# Nanobody mutations against a Halobacteriovorax PBP domain protein

The nanobody covers a helical stretch and neighbouring loops of a PBP domain-containing protein from Halobacteriovorax, a surface mixing hydrophobic, polar and charged side chains. The structures and binding effects described here may be plausible, but all are computed, not measured.

Target: MTFKVLLTFLILFTCHAIPAKDYLVVSNKNKDIQNIDKELVKDIYLGSKLFWKNGSRIQPVHLPIDDKGFDTFLSNVVEMDTNQFLAYWRRKLFSGRAHPPKQISRVQDILKFVEENPDSIAVLPKKPKIDDSSLIIIELD

Starting nanobody: QVQLQESGGGLVQAGGSLRLSCAASGSIFPGNMMGWYRQAPGKQREFVAISVGSVIDLAGSVKGRFTISRDNAKNTVYLQMNSLEPEDTAVYYCNVYHDGKQYWGQGTQVTVSA

The predicted pose of the binder on its target:
């Protein structure tokens, strides 16, 4: 009897877990990031929005597609699972008109890429530690 | 530059099996998309299977019959084709997406006789 009660309590506790958040990283030189919301981020990561207002091509970046934090971003913001996202980009590549987001395996390399490429935007599953003002971190709800 | 070398095609009777291989030369990473497309005479090239890291996808028409696997140390992708049907007859092309470009092999013929 005691084990069944403990199991029930654990199930209820997991249902009330705080939702994971996604963090965007952009350069402080990017002037087009005012009012970034989930719908704009979805459009960017699906290649439906290709250019910033200044005409530069958006360079979306994420961790490897099989990183566990990435699937949470996909479900919450893009509204796809990992296999759907792969299938979407496979089909879009065949058209030749859009490029999938760049995959970079290490958070530190992502941060460096965004510092060096003001037209880029990255998504991370955890708030990165940064100690300078060259980057802006935006929390997505 | 990426170069792709396909092998394993041939003639097989319906119900048989073949295993295709595609070795990629050059700087390929586990996160690059590698996979297989096919083209029958007079038809458009169609998707068969793809692998990116540990994530895979298969065309609905081949699920349960084909499997894709990848050896990242050798930059090689494999297509195991079981329970082959005459409708699987096509030229099978290896495809890699790397550094903003798509690369295609020259293709390997698979012919399934009734």
């Amino acid at each position: 009897m005691t084990f069944k009660v403990l199991l029930t309590f654990l199930i209820l506790f997991t249902c009330h877990a705080i939702p994971a958040k996604d963090y965007l990283v952009v350069s402080n030189k990017n002037k087009d990031i005012q009012n970034i919301d989930k719908e704009l981020v979805k459009d960017i990561y699906l290649g439906s929005k290709l250019f910033w207002k200044n005409g530069s091509r958006i360079q979306p970046v994420h961790l490897p597609i099989d990183d566990k934090g990435f699937d949470t971003f996909l479900s919450n913001v893009v509204e796809m699972d990992t296999n759907q996202f792969l299938a979407y980009w496979r089909r879009k590549l065949f058209s030749g008109r859009a490029h999938p987001p760049k995959q970079i395996s290490r958070v530190q390399d992502i941060l460096k890429f965004v510092e060096e490429n003001p037209d880029s935007i990255a998504v991370l599953p955890k708030k990165p530690k940064i100690d300078d003002s060259s980057l802006i971190i935006i929390e997505l709800d | 530059q990426v170069q792709l070398q396909e092998s394993g095609g041939g003639l097989v009777q319906a119900g048989g099996s073949l295993r295709l291989s595609c070795a990629a030369s050059g700087s390929i990473f586990p996160g690059n998309m590698m996979g297989w497309y096919r083209q029958a005479p007079g038809k458009q090239r169609e998707f068969v299977a793809i692998s990116v890291g540990s994530v895979i996808d298969l065309a609905g028409s081949v699920k349960g019959r084909f499997t894709i696997s990848r050896d990242n140390a050798k930059n090689t992708v494999y297509l195991q084709m079981n329970s082959l049907e005459p409708e699987d007859t096509a030229v099978y092309y290896c495809n890699v997406y790397h550094d903003g470009k798509q690369y295609w092999g020259q293709g390997t013929q698979v012919t399934v006789s009734a």

Numbering runs sequentially along each chain, without an antibody scheme. Every mutant is built on and compared with the incumbent, the best design so far.

## G31E + M33T + Y97Q

How do two CDR1 mutations and one in CDR3 fare together?

Result: The mutant scores far below the starting design. Originally, binder Gly31 hydrogen-bonds through its backbone to target Gln103, Met33 rests on target Leu86 and Pro100, and Tyr97 meets target Leu93 and Pro100 while hydrogen-bonding to His99. The mutant cannot be placed reliably. Lost hydrophobic cover is a plausible cause.

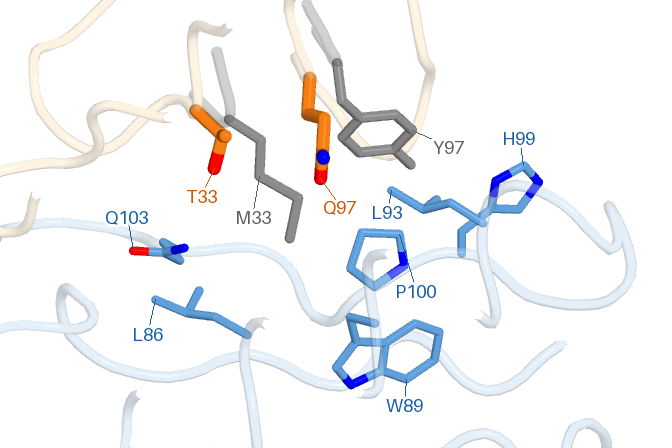
Y97Q and M33T near target Leu86, Leu93, His99 and Pro100, with old side chains gray, new ones orange and target residues blue. Only one of the repeated predictions is pictured each time, with dashes for its possible hydrogen bonds; some don't hold up in repeat predictions, and the text doesn't count them.

## G31R + M33E

What do opposite charges in CDR1 do?

Result: By the model, binding is far less likely, and no dependable complex emerges. Glutamate would put a charge where methionine touches the target's nonpolar Leu86 and Pro100, though the bulky arginine could also contribute.

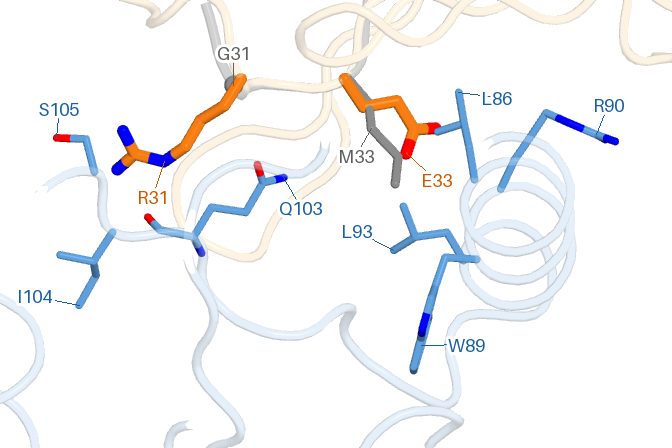
M33E and G31R, overlaid on the earlier pose, near target Leu86, Arg90 and Gln103.

## G53K

What follows from placing lysine in CDR2?

Result: The score is about level, and the incumbent stays. Glycine only grazes target Asp66, whereas lysine lies against Pro64 and Asp66. Binder Val55 also reaches target Asn83, but binder Ser54 loses its backbone hydrogen bond to Asp66, so gains and losses may cancel.

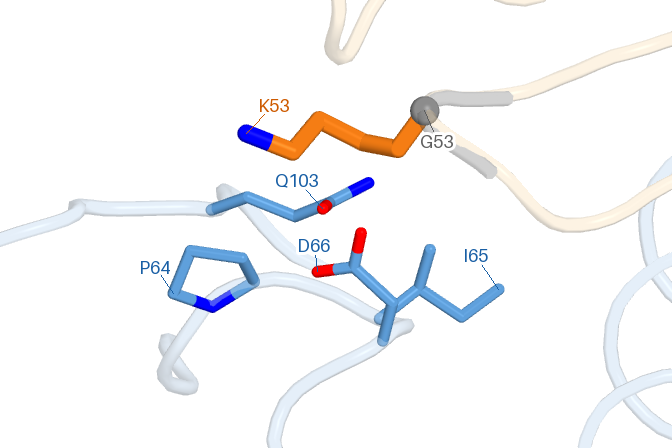
G53K near target Pro64, Ile65, Asp66 and Gln103.

## Y97W

How does a larger aromatic fare in CDR3?

Result: It scores far below the incumbent, leaving the binding position uncertain. Tryptophan lacks tyrosine's hydroxyl and may fit poorly among target Leu93, His99 and Pro100.

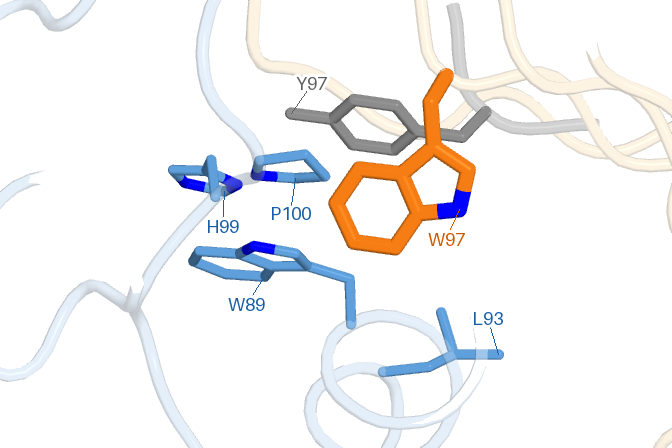
Y97W near target Trp89, Leu93, His99 and Pro100.

## G31L + S54I

What happens with added hydrophobic groups in CDR1 and CDR2?

Result: Predicted binding is about unchanged, so neither is kept. Binder Leu31 retains the backbone bond to target Gln103 and leans on it and Pro64. Binder Ile54 trades serine's hydrogen bonds to target Asp66 for simple contact, suggesting those bonds are replaceable here.

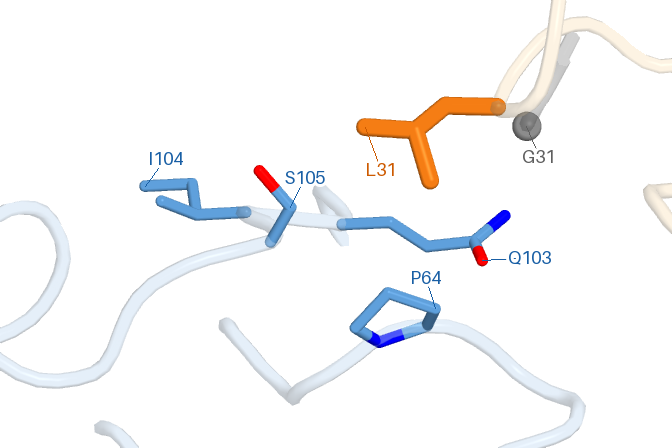
G31L near target Pro64 and Gln103.

## G31L + I50R + V52L

How does that CDR1 leucine fare with two different CDR2 mutations?

Result: The model rates this mutant far less likely to bind and finds no trustworthy arrangement. Binder Ile50 normally touches target Leu86 and Arg90, and Val52 touches target Ile65 and Leu86. Leucine at 31 is tolerated in the previous mutant, so suspicion falls on CDR2, perhaps on the new arginine repelling target Arg90.

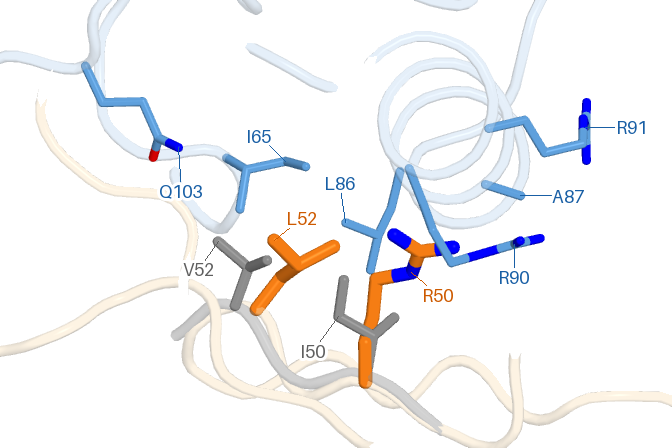
V52L and I50R, overlaid on the earlier pose, near target Ile65, Leu86 and Arg90.

## I50T + S54T

What do two threonines do in CDR2?

Result: The mutant roughly ties and is not adopted. Binder Thr50 still touches target Leu86 and Arg90, and Thr54's hydroxyl, like serine's, bonds to target Asp66. Binder Met33 shifts from target Pro100 to Arg90, and Val55 gains target Asn83. Preserving the main contacts probably explains the tie.

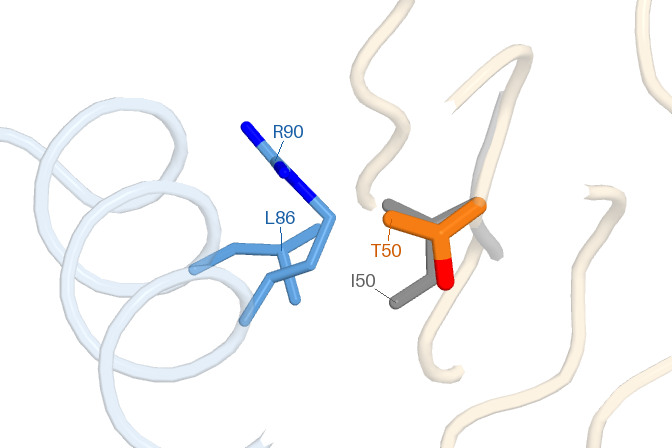
I50T near target Leu86 and Arg90.

## Y97L

How does leucine compare with the CDR3 tyrosine?

Result: Its score falls far below the incumbent's, with no credible docking. Leucine is hydrophobic but lacks the flat ring and hydroxyl that meet target Leu93, Pro100 and His99, so hydrophobicity alone seems insufficient.

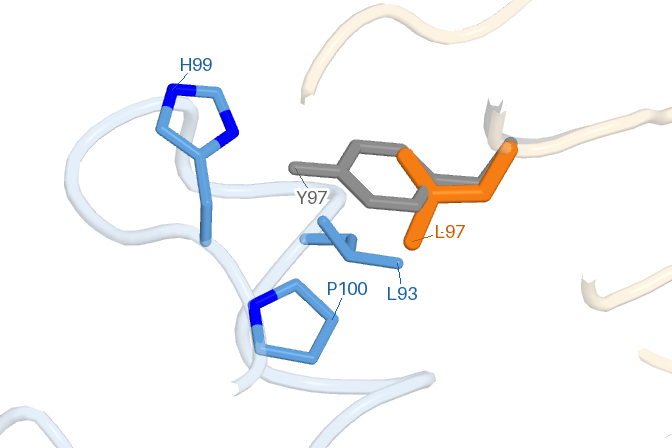
Y97L near target Leu93, His99 and Pro100.

## D57Y

What follows when a CDR2 aspartate becomes aromatic?

Result: Binding becomes far less likely, by the model. Binder Asp57 only brushes target Leu86, Ala87 and Arg90, yet the mutant has no reliable placement. Tyrosine may crowd the helix, and it removes a negative charge near that arginine.

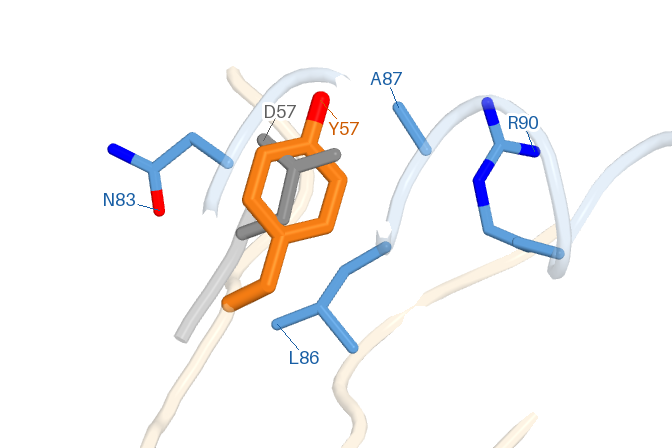
D57Y near target Asn83, Leu86, Ala87 and Arg90.

## Y97G

What happens without the CDR3 tyrosine's side chain?

Result: The mutant scores far below the incumbent, and its position is unresolved. Glycine offers no side chain to target Leu93, His99 or Pro100. Together with the tryptophan and leucine mutants, this suggests a specific fit for tyrosine.

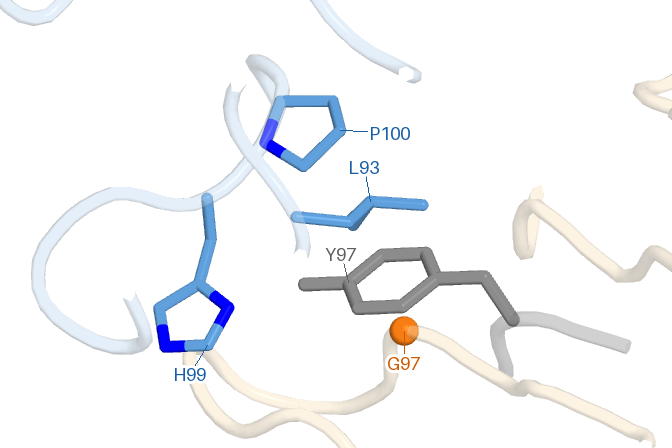
Y97G near target Leu93, His99 and Pro100.

## M33V + V55E

How do valine in CDR1 and glutamate in CDR2 fare?

Result: The pair is far less likely to bind, by the model, which yields no convincing complex. Binder Val55 normally nestles among target Ile65, Asp66, Thr82 and Leu86, where glutamate could be partly buried beside another acid. Valine at 33 may also lack methionine's reach.

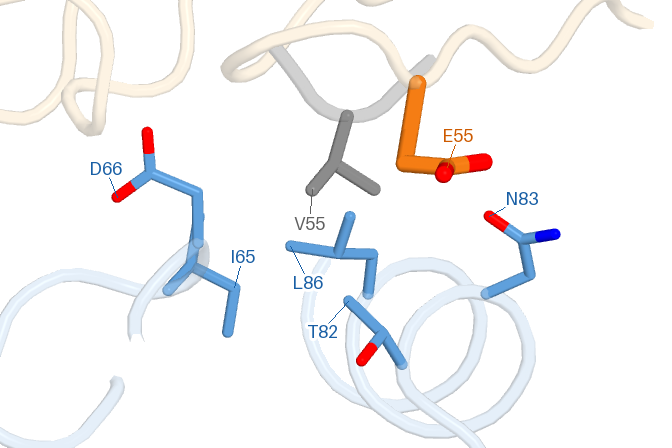
V55E near target Ile65, Asp66, Thr82 and Leu86.

## F29D

What does replacing a CDR1 phenylalanine with aspartate do?

Result: This mutant scores above the starting design and becomes the incumbent. Neither residue touches the target consistently, so direct contacts do not explain the gain. An effect on loop shape or overall charge is possible.

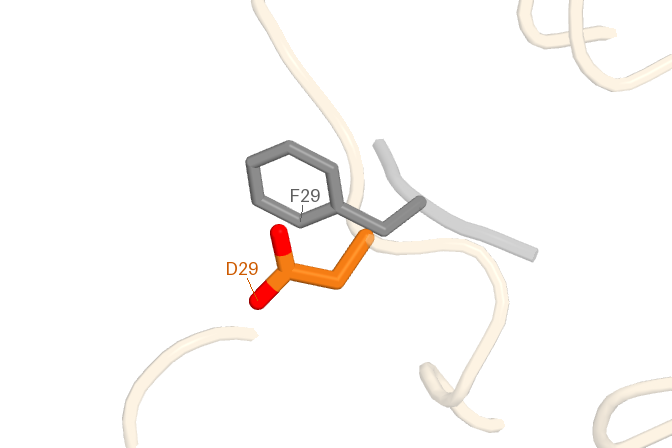
F29D, with no target residue close enough to draw.

## V55S + D57Y + Y97V

How does this combination across CDR2 and CDR3 compare?

Result: It scores far below the new incumbent and cannot be docked with confidence. In the incumbent, binder Asp57 forms a salt bridge with target Arg90, which tyrosine cannot make. Smaller residues at 55 and 97 would also cover less of target Ile65, Leu86, Leu93 and Pro100. Any of these could contribute.

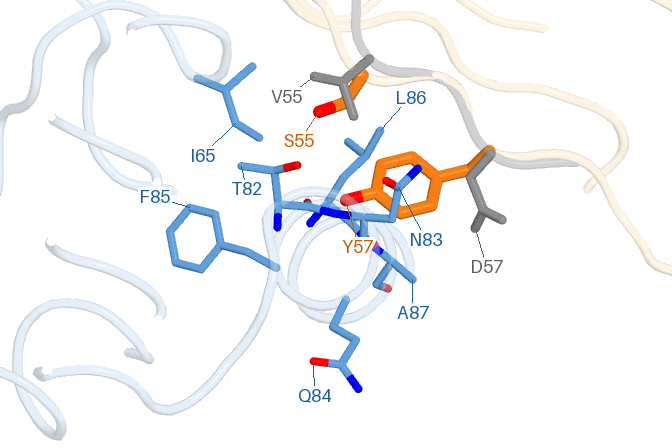
D57Y and V55S, overlaid on the earlier pose, near target Ile65, Asn83, Leu86 and Ala87.

## V52Q + G53S

What do neighbouring polar residues do in CDR2?

Result: By the model, this mutant is more likely to bind, and both mutations are carried forward. Binder Gln52 keeps valine's contacts with target Ile65 and Leu86. Ser53 hydrogen-bonds to target Gln103, where glycine only skims Asp66. Binder Gly31 loses its own bond to Gln103, while Met33 gains contact with Leu86. The serine bond may help, but neither mutation is tested alone.

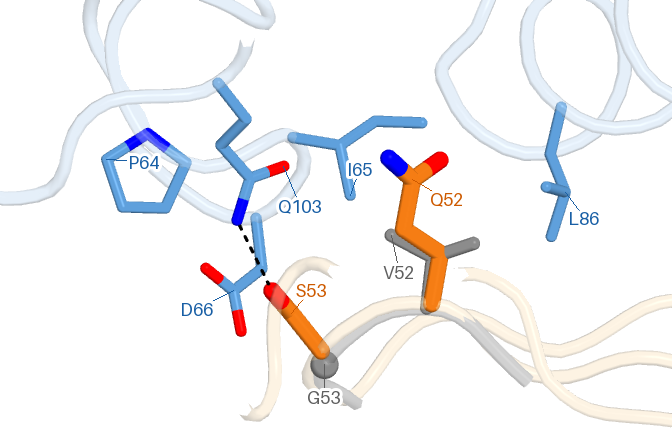
V52Q and G53S near target Ile65, Asp66, Leu86 and Gln103.

## K101R

What comes of exchanging basic residues in CDR3?

Result: The score hardly moves, and lysine stays. The charge is conserved and neither side chain has a lasting contact with the target, which fits the tie.

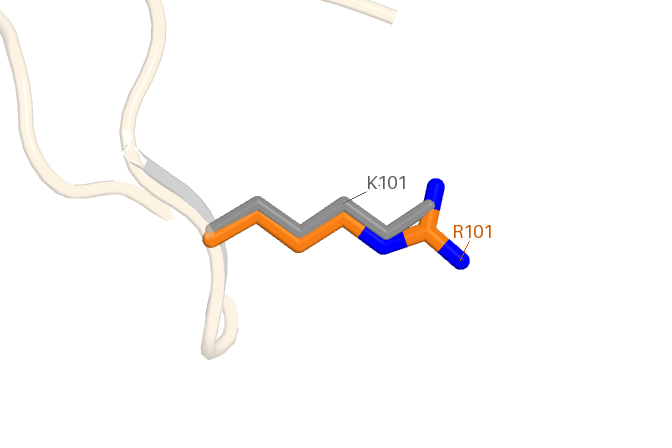
K101R, with no target residue close enough to draw.

## N32D + M33F + H98Q

How do these CDR1 and CDR3 mutations fare together?

Result: The mutant scores above the incumbent and replaces it. Binder Phe33 keeps methionine's contacts with target Leu86 and Pro100 and adds Leu93, while positions 32 and 98 make no persistent contact before or after. Binder Asp99 gains a salt bridge to target Lys102, and binder Asp57 settles against target Leu86 and Ala87. Binder Gln52 leaves Leu86, and binder Gln102 stops leaning on Leu93. The ring plausibly suits this hydrophobic patch, though its contribution is not isolated.

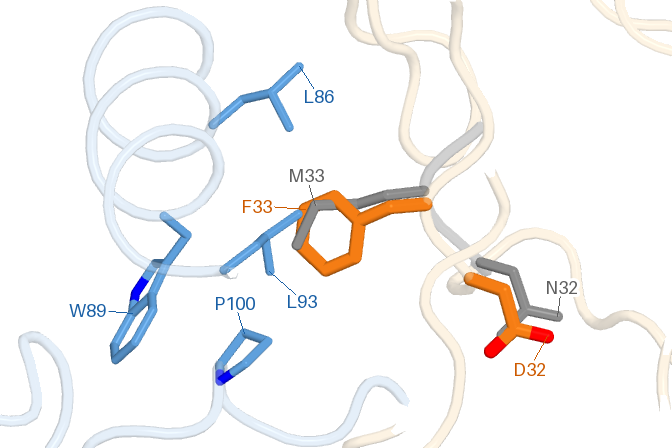
M33F and N32D near target Leu86, Trp89, Leu93 and Pro100.

## G31A + S54A + I56M

What do two alanines and a methionine do across CDR1 and CDR2?

Result: The model makes binding far less likely. Binder Ala31 touches target Gln103 more fully than glycine, and Met56 retains the backbone bond to target Asn83. Ala54 keeps its backbone bond to target Asp66 but lacks serine's side-chain bond. The hydrogen bond to Gln103 passes from binder Ser53 to Gln52, and binder Asp99 loses its salt bridge to target Lys102. These losses may add up, but they do not clearly explain so large a drop.

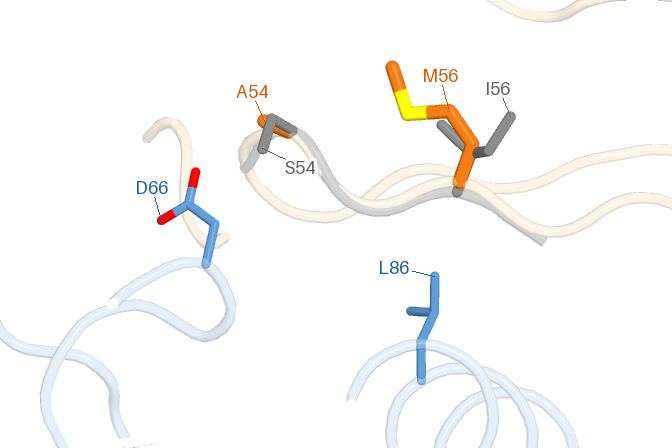
I56M and S54A near target Asp66 and Leu86.

## V55Y + Q102E

How do tyrosine in CDR2 and glutamate in CDR3 compare?

Result: Their score lands far below the incumbent's, without a dependable complex. Tyrosine may overfill binder Val55's niche among target Ile65, Asp66, Thr82, Asn83 and Leu86. Binder Gln102 touches target Phe94 and hydrogen-bonds to the Leu93 backbone, and glutamate lacks its amide donor. Either mutation could be responsible.

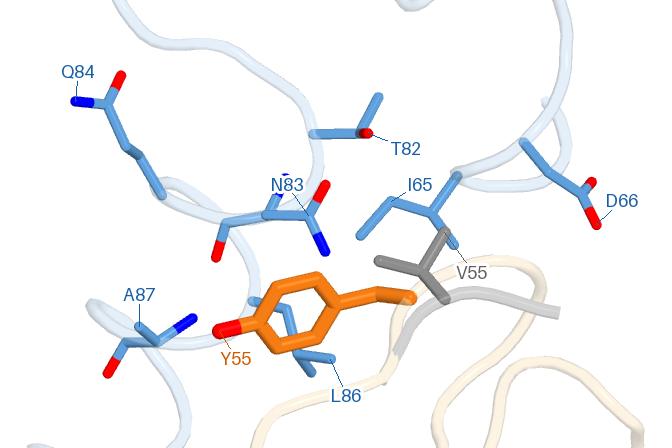
V55Y, overlaid on the earlier pose, near target Ile65, Asp66, Thr82, Asn83 and Leu86.

## What this target wants

The best design carries F29D + N32D + M33F + V52Q + G53S + H98Q. It scores far above the start, and its interface is predicted with confidence.

Final nanobody: QVQLQESGGGLVQAGGSLRLSCAASGSIDPGDFMGWYRQAPGKQREFVAISQSSVIDLAGSVKGRFTISRDNAKNTVYLQMNSLEPEDTAVYYCNVYQDGKQYWGQGTQVTVSA

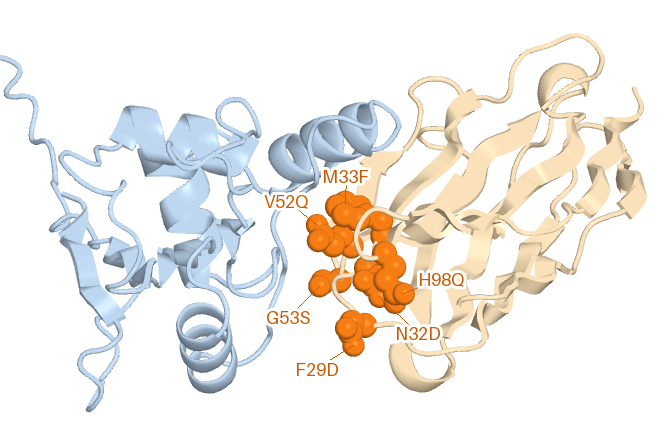
The final complex, with the target pale blue, the binder pale orange and side chains differing from the start as orange spheres.

The predictions favor hydrophobic cover for target Leu86, Leu93 and Pro100. Tyrosine at binder position 97 outscores every replacement tried, and position 33 appears to suit phenylalanine or methionine. Framework Tyr37 and Trp104 cover target Phe94, while framework Phe47 meets target Arg90.

In CDR2, the model favors compact valine at 55, isoleucine or threonine at 50, and the Gln52 and Ser53 pair beside target Ile65 and Gln103. Binder Ser54 bonds to target Asp66 but tolerates some substitution. Binder Asp57 and Asp99 complement target Arg90 and Lys102, and binder Gln102 bonds to the target backbone. Aspartate at binder position 29 helps without a consistent contact.

The clearest things to avoid are replacing Tyr97 and putting tyrosine at 57. Short or charged residues at 33, arginine at 50 and replacements for Val55 also look unfavorable, though that evidence comes only from combined mutations.